# Designing an antibody Fv against a TusA family sulfurtransferase

The target is a sulfurtransferase TusA family protein from Pseudocolwellia sp. AS88.

Target sequence: MLTFVIVFKSISLYFKEPFKYKVKGGKLAFMLHKYDATNEKCPLPLVKMRVILKKMQTNDKCLISIADKGSKNDIPKYLTQAGYPFSSTVSASGIVELLIENR

Starting Fv, numbered sequentially along each chain: VH: EVHLVESGGALVKPGGSLKLSCAASGFSSRIKGMSWVRQTPDKRLEWVATIDSNDGGTYYPDSVKGQFTISRDNAKNTLYLQMSSLKSEDTAMYYCSIELFTDGEYWGQGTSVTVSS VL: DVLMTQTPLSLPVSLGDQASISCKSSQSLLDSDGDNLLEWYLQKPGQSPKLLVYKASNRASGVPDRFSGSGSGTDFTLKISRVEAEDLGTYYCFQDGSDDVAFGGGTKLEIK

A model of the two together, with the target as the first chain:
């Protein structure tokens, strides 16, 4: 029990704190977890993304940017199979951005 | 490179209706939120509507609640403002704006609405 | 409803002067995280408004460091350390810290 808590705390120190998200005139805020994986290769983007997804609270979202070809194929497959709602966009440079909602 | 183009502004009589459009292009990131802001002839700015691009939630000030409806067409990246029961107080330049998830806020050039008998 | 009071209404300056613009709200704009939900916009003649400062003191991308925002709670200030010709126009504060969001009435920065 205590060993798992220590390990998860160490992993969470690799990630930026989530940002408070709010639209103009909106009353409800949620935390946005940003992860730039554009300089990382499979399987690291998927592994780190799964750590983030486990940390998310109700209504939290994750915005991930992916450049690696393997990760571009594998991450959407994982999200679909695991039941996470998401949407994607692709930049002119070929970077894929996924906005992932908690399930 | 981000471009917002408003259209649909016109001269209308009191009690009339009008639908404004805002076409958005040139952005490489997902839209976080979309808004309408008006500027009256005395140069005061007034926020009039926001739509959250994720859950579709809509927000209005009390001054236009029930009178204006914001909506969007995701396929066209187009924002709309349906205005009804127009009054002289609704005479303004109407701007659209967008917020992106990658940071950034962009405004169009505006479309003019005049409500006069 | 939150009332936003901007002063002065008009601020004549010479190029190179320091300028200071005040914005006061009828309610605190601090959120539960300690952020002041107050923004500053510049509208140059013939243009739409452009964001300068968010959360009271953070400059938006591309905004020169001669612009600085300060203040907390109900009293906020935008300072321009050396006014340039491109800084002329109308400045608006904007609050997003209440149920109804609102702009201030504007401050016109113009040459003497």

All structures, and every gain, loss or lack of effect described here, are computed rather than measured.

## 1. Heavy-chain G33N + N54G + F101L

In the starting design, heavy-chain F101 rests against target Y21, L32, L63 and L99. Heavy-chain N54 hydrogen-bonds to target Y21, and heavy-chain G33 grazes target V23.

The mutations are predicted to diminish binding, and no reliable pose emerges. Leucine may cover the hydrophobic patch less fully than phenylalanine, though any of the three changes could be responsible.

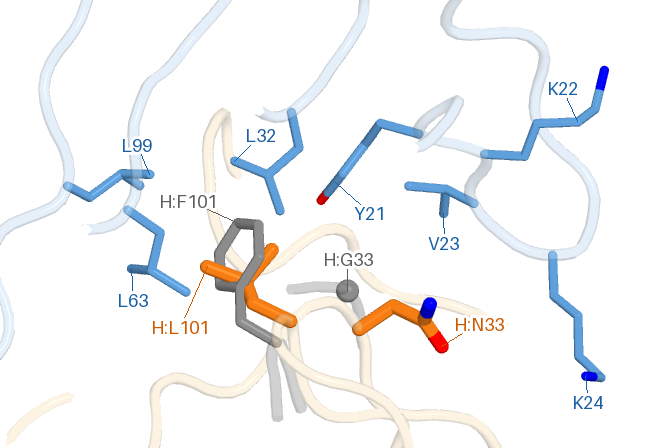
Heavy-chain F101L + G33N near target Y21, V23, L32, L63 and L99, with old side chains gray, new ones orange and target residues blue. Dashes in these pictures mark polar contacts in a single prediction; the description keeps to bonds found in a majority of the models.

## 2. Heavy-chain Y59D + light-chain E39Y + D96Q

Heavy-chain Y59 lies along target loop residues V23, G25 and G26. Light-chain E39 brushes target K24, while light-chain D96 forms a salt bridge with target K22.

This variant is predicted to bind more weakly than the starting design. Its placement is uncertain, but removing two carboxylates beside a lysine-rich loop plausibly costs electrostatic attraction.

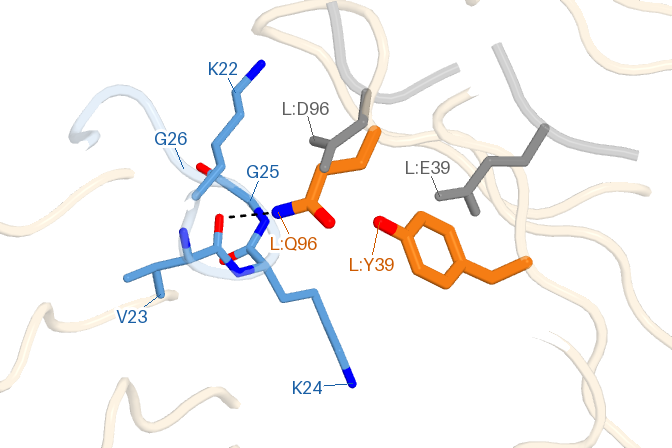
Light-chain D96Q + E39Y beside target residues K22 to G26.

## 3. Heavy-chain K32F + N54D + E105Q

Heavy-chain K32 and N54 both hydrogen-bond to target Y21, the former through its backbone. Heavy-chain E105 pairs with the charge of target K24.

The combination is computed to be unfavorable, and the starting design stays. New contacts cannot be assigned, although neutral glutamine could not preserve the salt bridge.

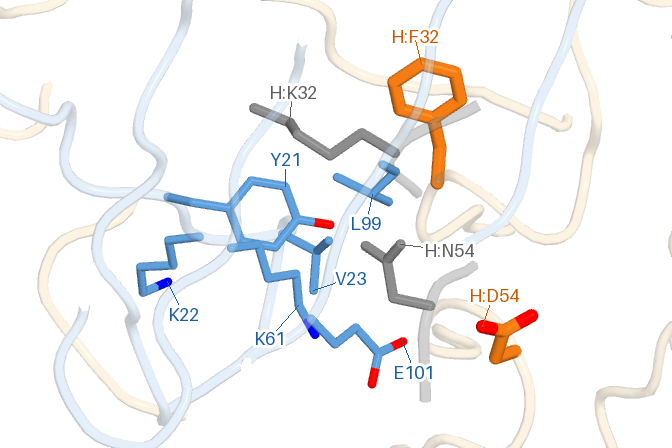
Heavy-chain K32F + N54D, superimposed on the earlier pose, near target Y21, V23 and K61.

## 4. Heavy-chain R30K + E99D + F101A

Heavy-chain R30 hydrogen-bonds to target S87 and E97, heavy-chain E99 skims target V23 and K24, and heavy-chain F101 covers the hydrophobic patch.

The predicted effect is negative relative to the start, with no dependable pose. Losing the aromatic ring is a likely contributor, since alanine can bury little of the patch.

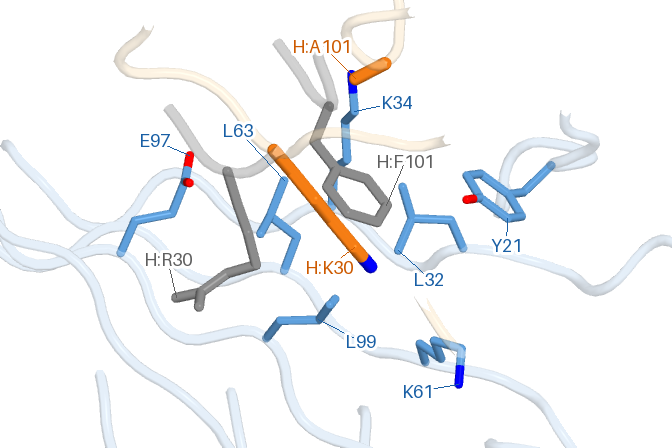
Heavy-chain R30K + F101A, overlaid on the earlier pose, with target Y21, L32, L63, E97 and L99.

## 5. Heavy-chain S29H + R30H + Y59N

Heavy-chain S29 hydrogen-bonds to target E97, next to where heavy-chain R30 meets target S87 and L99. Heavy-chain Y59 leans on the target loop around G25.

The variant is predicted to bind more tightly and becomes the best design so far. Heavy-chain H30 lies across target S87 to T89 and E97 to L99, hydrogen-bonding to both strands, while heavy-chain H29 adds packing against target E97. Heavy-chain S28 gains a backbone hydrogen bond to target T89, and heavy-chain N59 bonds to the backbone of target G25. Compact, polar rings may seat CDR-H1 closer to the strands, but the individual contributions are not separated.

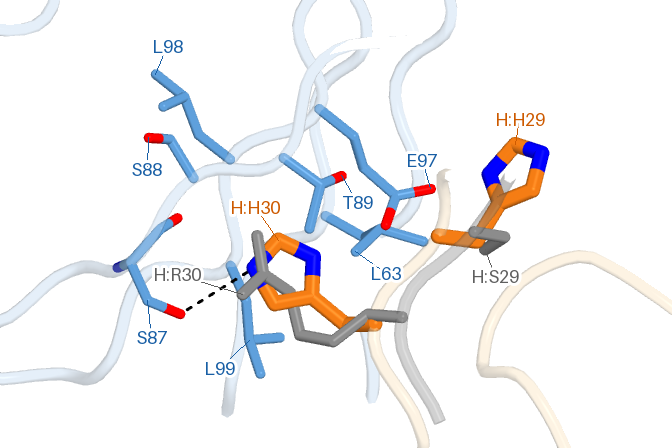
Heavy-chain R30H + S29H against target S87 to T89 and E97 to L99.

## 6. Heavy-chain S28R + I51P + L100I

Heavy-chain S28 contacts target T89 and S91. Heavy-chain I51 only just reaches target V23, and heavy-chain L100 has no consistent partner.

Predicted binding is essentially unchanged, so the round 5 design stays. Heavy-chain R28 keeps the backbone bond to target T89 and touches target A92. That bond needs no particular side chain and the other sites are peripheral, which may explain the tolerance.

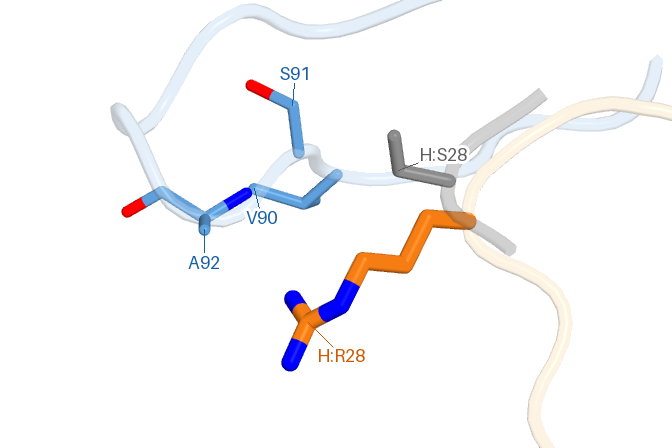
Heavy-chain S28R beside target V90, S91 and A92.

## 7. Heavy-chain H30T + D55V + light-chain E39K

Heavy-chain H30 bridges target S87 and E97, and heavy-chain D55 grazes target L28. Light-chain E39 now forms a salt bridge with target K24.

By the model, this variant is far less likely to bind than the round 5 design, and it has no trustworthy pose. Threonine may be too short to span the strands, and the new lysine would probably repel target K24.

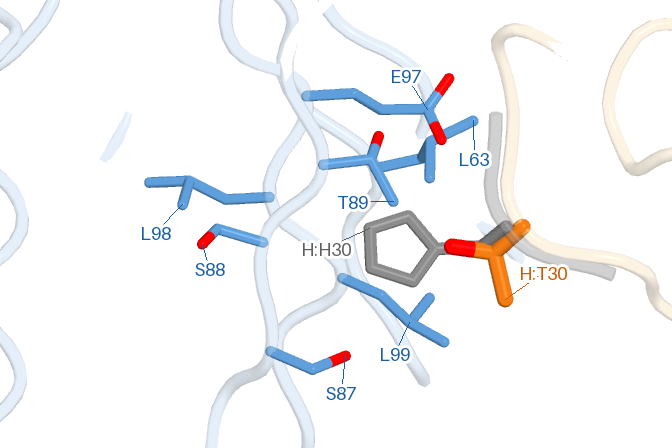
Heavy-chain H30T, placed on the earlier pose, near target S87, T89, E97 and L99.

## 8. Heavy-chain K32Y + E105D + light-chain D96Y

Heavy-chain K32 touches target Y21 and V23. Heavy-chain E105 and light-chain D96 form salt bridges with target K24 and K22, respectively.

The set is computed to be strongly unfavorable and is discarded. The complex is unresolved, but two bulky rings could crowd the loop, and the shorter acid might miss its lysine.

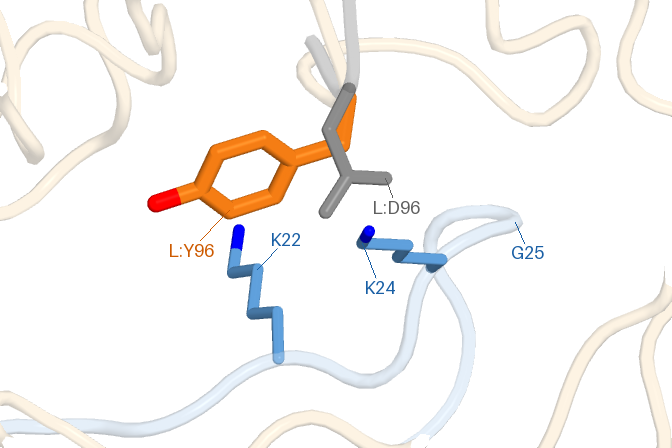
Light-chain D96Y with target K22, K24 and G25.

## 9. Light-chain D33Y

In the best design so far, light-chain D33 makes only glancing contact with target K20.

The predicted effect is neutral, and the mutation is not kept. The tyrosine settles against target K20 and M31, suggesting that neither an acid nor extra packing matters much here.

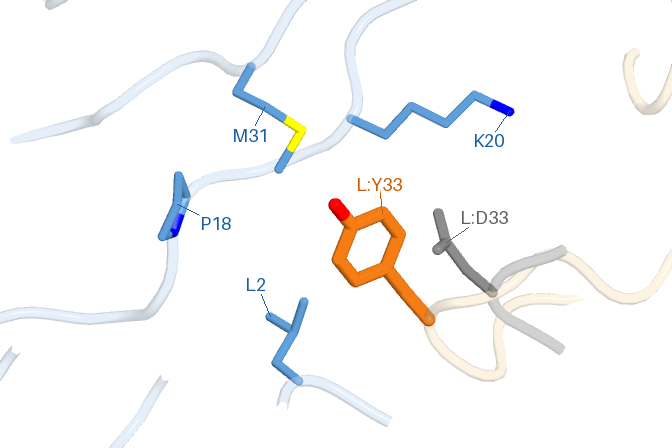
Light-chain D33Y near target P18, K20 and M31.

## 10. Heavy-chain H30E + F101M + T102Q

Heavy-chain H30 and F101 both contact target L99, from the strand pair and the hydrophobic patch respectively. Heavy-chain T102 lightly touches target K34, L63 and E97.

The mutations are predicted to diminish binding sharply relative to the round 5 design, leaving no credible pose. Glutamate could repel target E97, while flexible methionine lacks phenylalanine's flat packing face.

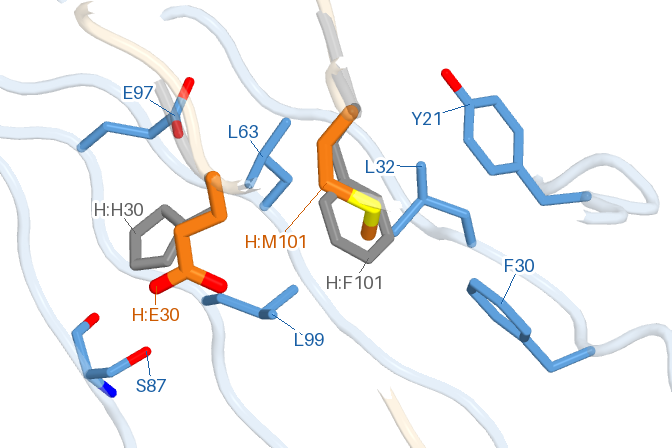
Heavy-chain H30E + F101M, superimposed on the earlier pose, among target Y21, L63, S87, E97 and L99.

## 11. Heavy-chain K32P

Heavy-chain K32 sits against target Y21 and V23, having lost its backbone hydrogen bond in round 5.

This single mutation is predicted to boost binding greatly and is carried forward. Proline retains the contact with target Y21, and heavy-chain E99 now hydrogen-bonds to that tyrosine and packs against target V23. Proline may stiffen CDR-H1 in a suitable shape and leave room for the glutamate. Removing a positive charge near the target's lysines could also help.

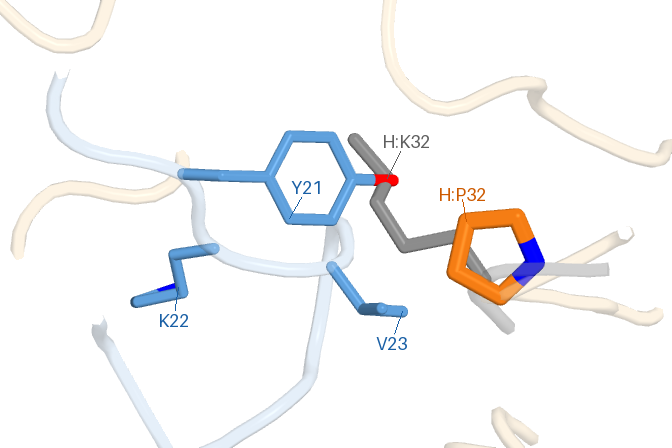
Heavy-chain K32P beside target Y21, K22 and V23.

## 12. Heavy-chain H30Y + light-chain E39R + D96N

Heavy-chain H30 still links target S87 and E97, while light-chain E39 and D96 pair with target K24 and K22.

The variant is predicted to bind much more weakly than the round 11 design and cannot be placed with confidence. Tyrosine may be too large for the histidine site, and arginine would confront target K24 with a like charge.

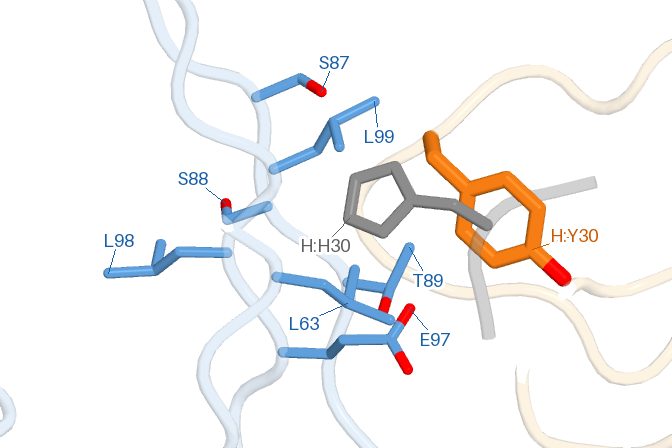
Heavy-chain H30Y, overlaid on the earlier pose, against target S87, T89, E97 and L99.

## 13. Heavy-chain D55N + G104E + light-chain D96N

Heavy-chain D55 rests on target L28, and heavy-chain G104 makes no stable contact. Light-chain D96 engages target K22, K24 and the backbone of G25.

The predicted effect is positive, and all three mutations join the best design so far. Light-chain N96 keeps only the packing against target K24, but light-chain D99 takes over the salt bridge to target K22 and touches target K27. This handover may make the lost charge affordable, although the contacts do not clearly explain the gain.

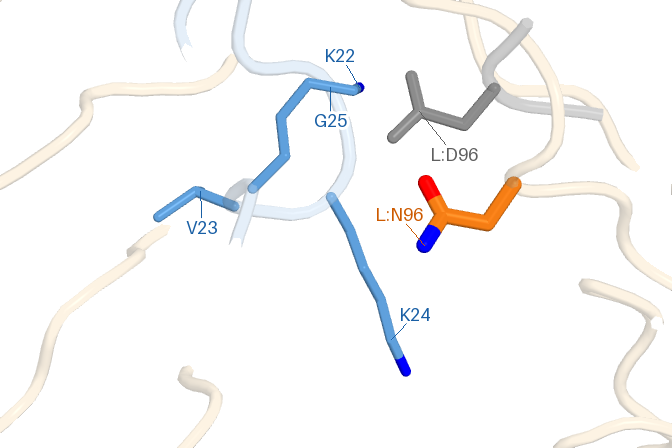
Light-chain D96N beside target residues K22 to G25.

## 14. Heavy-chain S28R + D52T + light-chain D33R

Heavy-chain S28 meets target T89 and S91, heavy-chain D52 lies against target V23, and light-chain D33 skims target F19 and K20.

By the model, the variant is far less likely to bind than the round 13 design. Heavy-chain R28 forms a salt bridge with target E97, while heavy-chain H30 loses its hydrogen bonds to that glutamate and to the target S87 backbone. Arginine may compete with the histidine, but it is tolerated in round 6, so the accompanying mutations or the altered background probably matter.

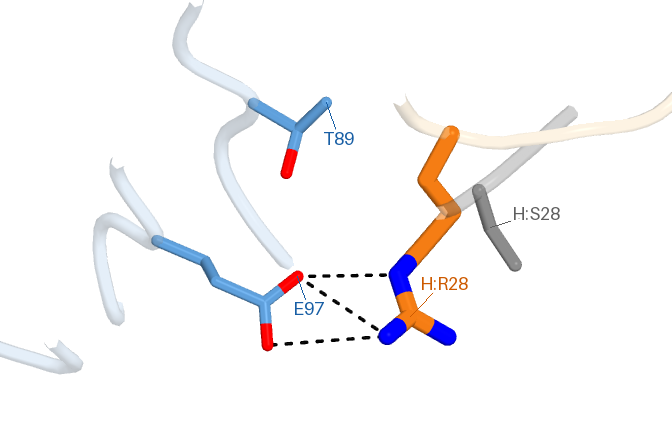
Heavy-chain S28R with target T89 and E97, the old binder superimposed on the new pose.

## 15. Heavy-chain P32L

Heavy-chain P32 rests against target Y21.

The mutation is computed to be unfavorable and is not kept. Leucine reaches target Y21, V23 and F30, but heavy-chain E99 loses its hydrogen bond to the tyrosine, which bonds to heavy-chain F101 and D103 instead. Since leucine is also uncharged and touches more of the target, proline's advantage probably lies in its compactness or backbone restraint.

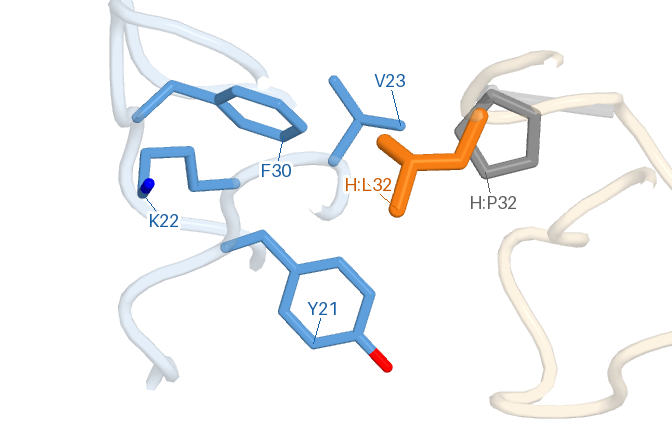
Heavy-chain P32L near target Y21, V23 and F30.

## What the predictions favor

The best design overall comes from round 13 and is predicted to bind far more tightly than the start, with a confidently modelled interface. It carries heavy-chain S29H + R30H + K32P + D55N + Y59N + G104E and light-chain D96N.

Final sequence: VH: EVHLVESGGALVKPGGSLKLSCAASGFSHHIPGMSWVRQTPDKRLEWVATIDSNNGGTNYPDSVKGQFTISRDNAKNTLYLQMSSLKSEDTAMYYCSIELFTDEEYWGQGTSVTVSS VL: DVLMTQTPLSLPVSLGDQASISCKSSQSLLDSDGDNLLEWYLQKPGQSPKLLVYKASNRASGVPDRFSGSGSGTDFTLKISRVEAEDLGTYYCFQNGSDDVAFGGGTKLEIK

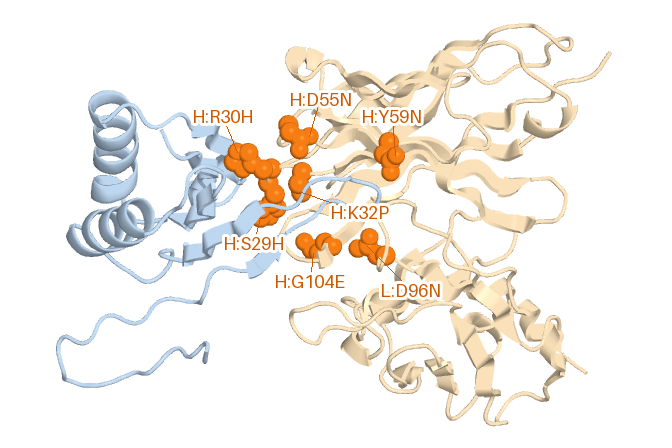
The final complex, with the target pale blue, the binder pale orange and side chains that differ from the start as orange spheres.

Along the target's strands, the predictions favor compact hydrogen-bonding rings, with heavy-chain H29 at target E97 and heavy-chain H30 spanning target S87 and E97. They also favor aromatic heavy-chain F101 over target Y21, F30, L32, L63 and L99. These preferences rest on combined mutations. The only isolated gain is proline at heavy-chain position 32, beside target Y21.

At the target loop, the favored design offers acids to the lysines: heavy-chain E105 and light-chain E39 to target K24, and light-chain D99 to target K22. Heavy-chain T50, N59 and E99 supply hydrogen bonds to the loop's backbone.

The predictions argue against a positive charge at light-chain position 39, a larger side chain at heavy-chain position 32, and replacing heavy-chain H30 or F101. Added contacts are not enough in themselves, especially when they displace existing hydrogen bonds.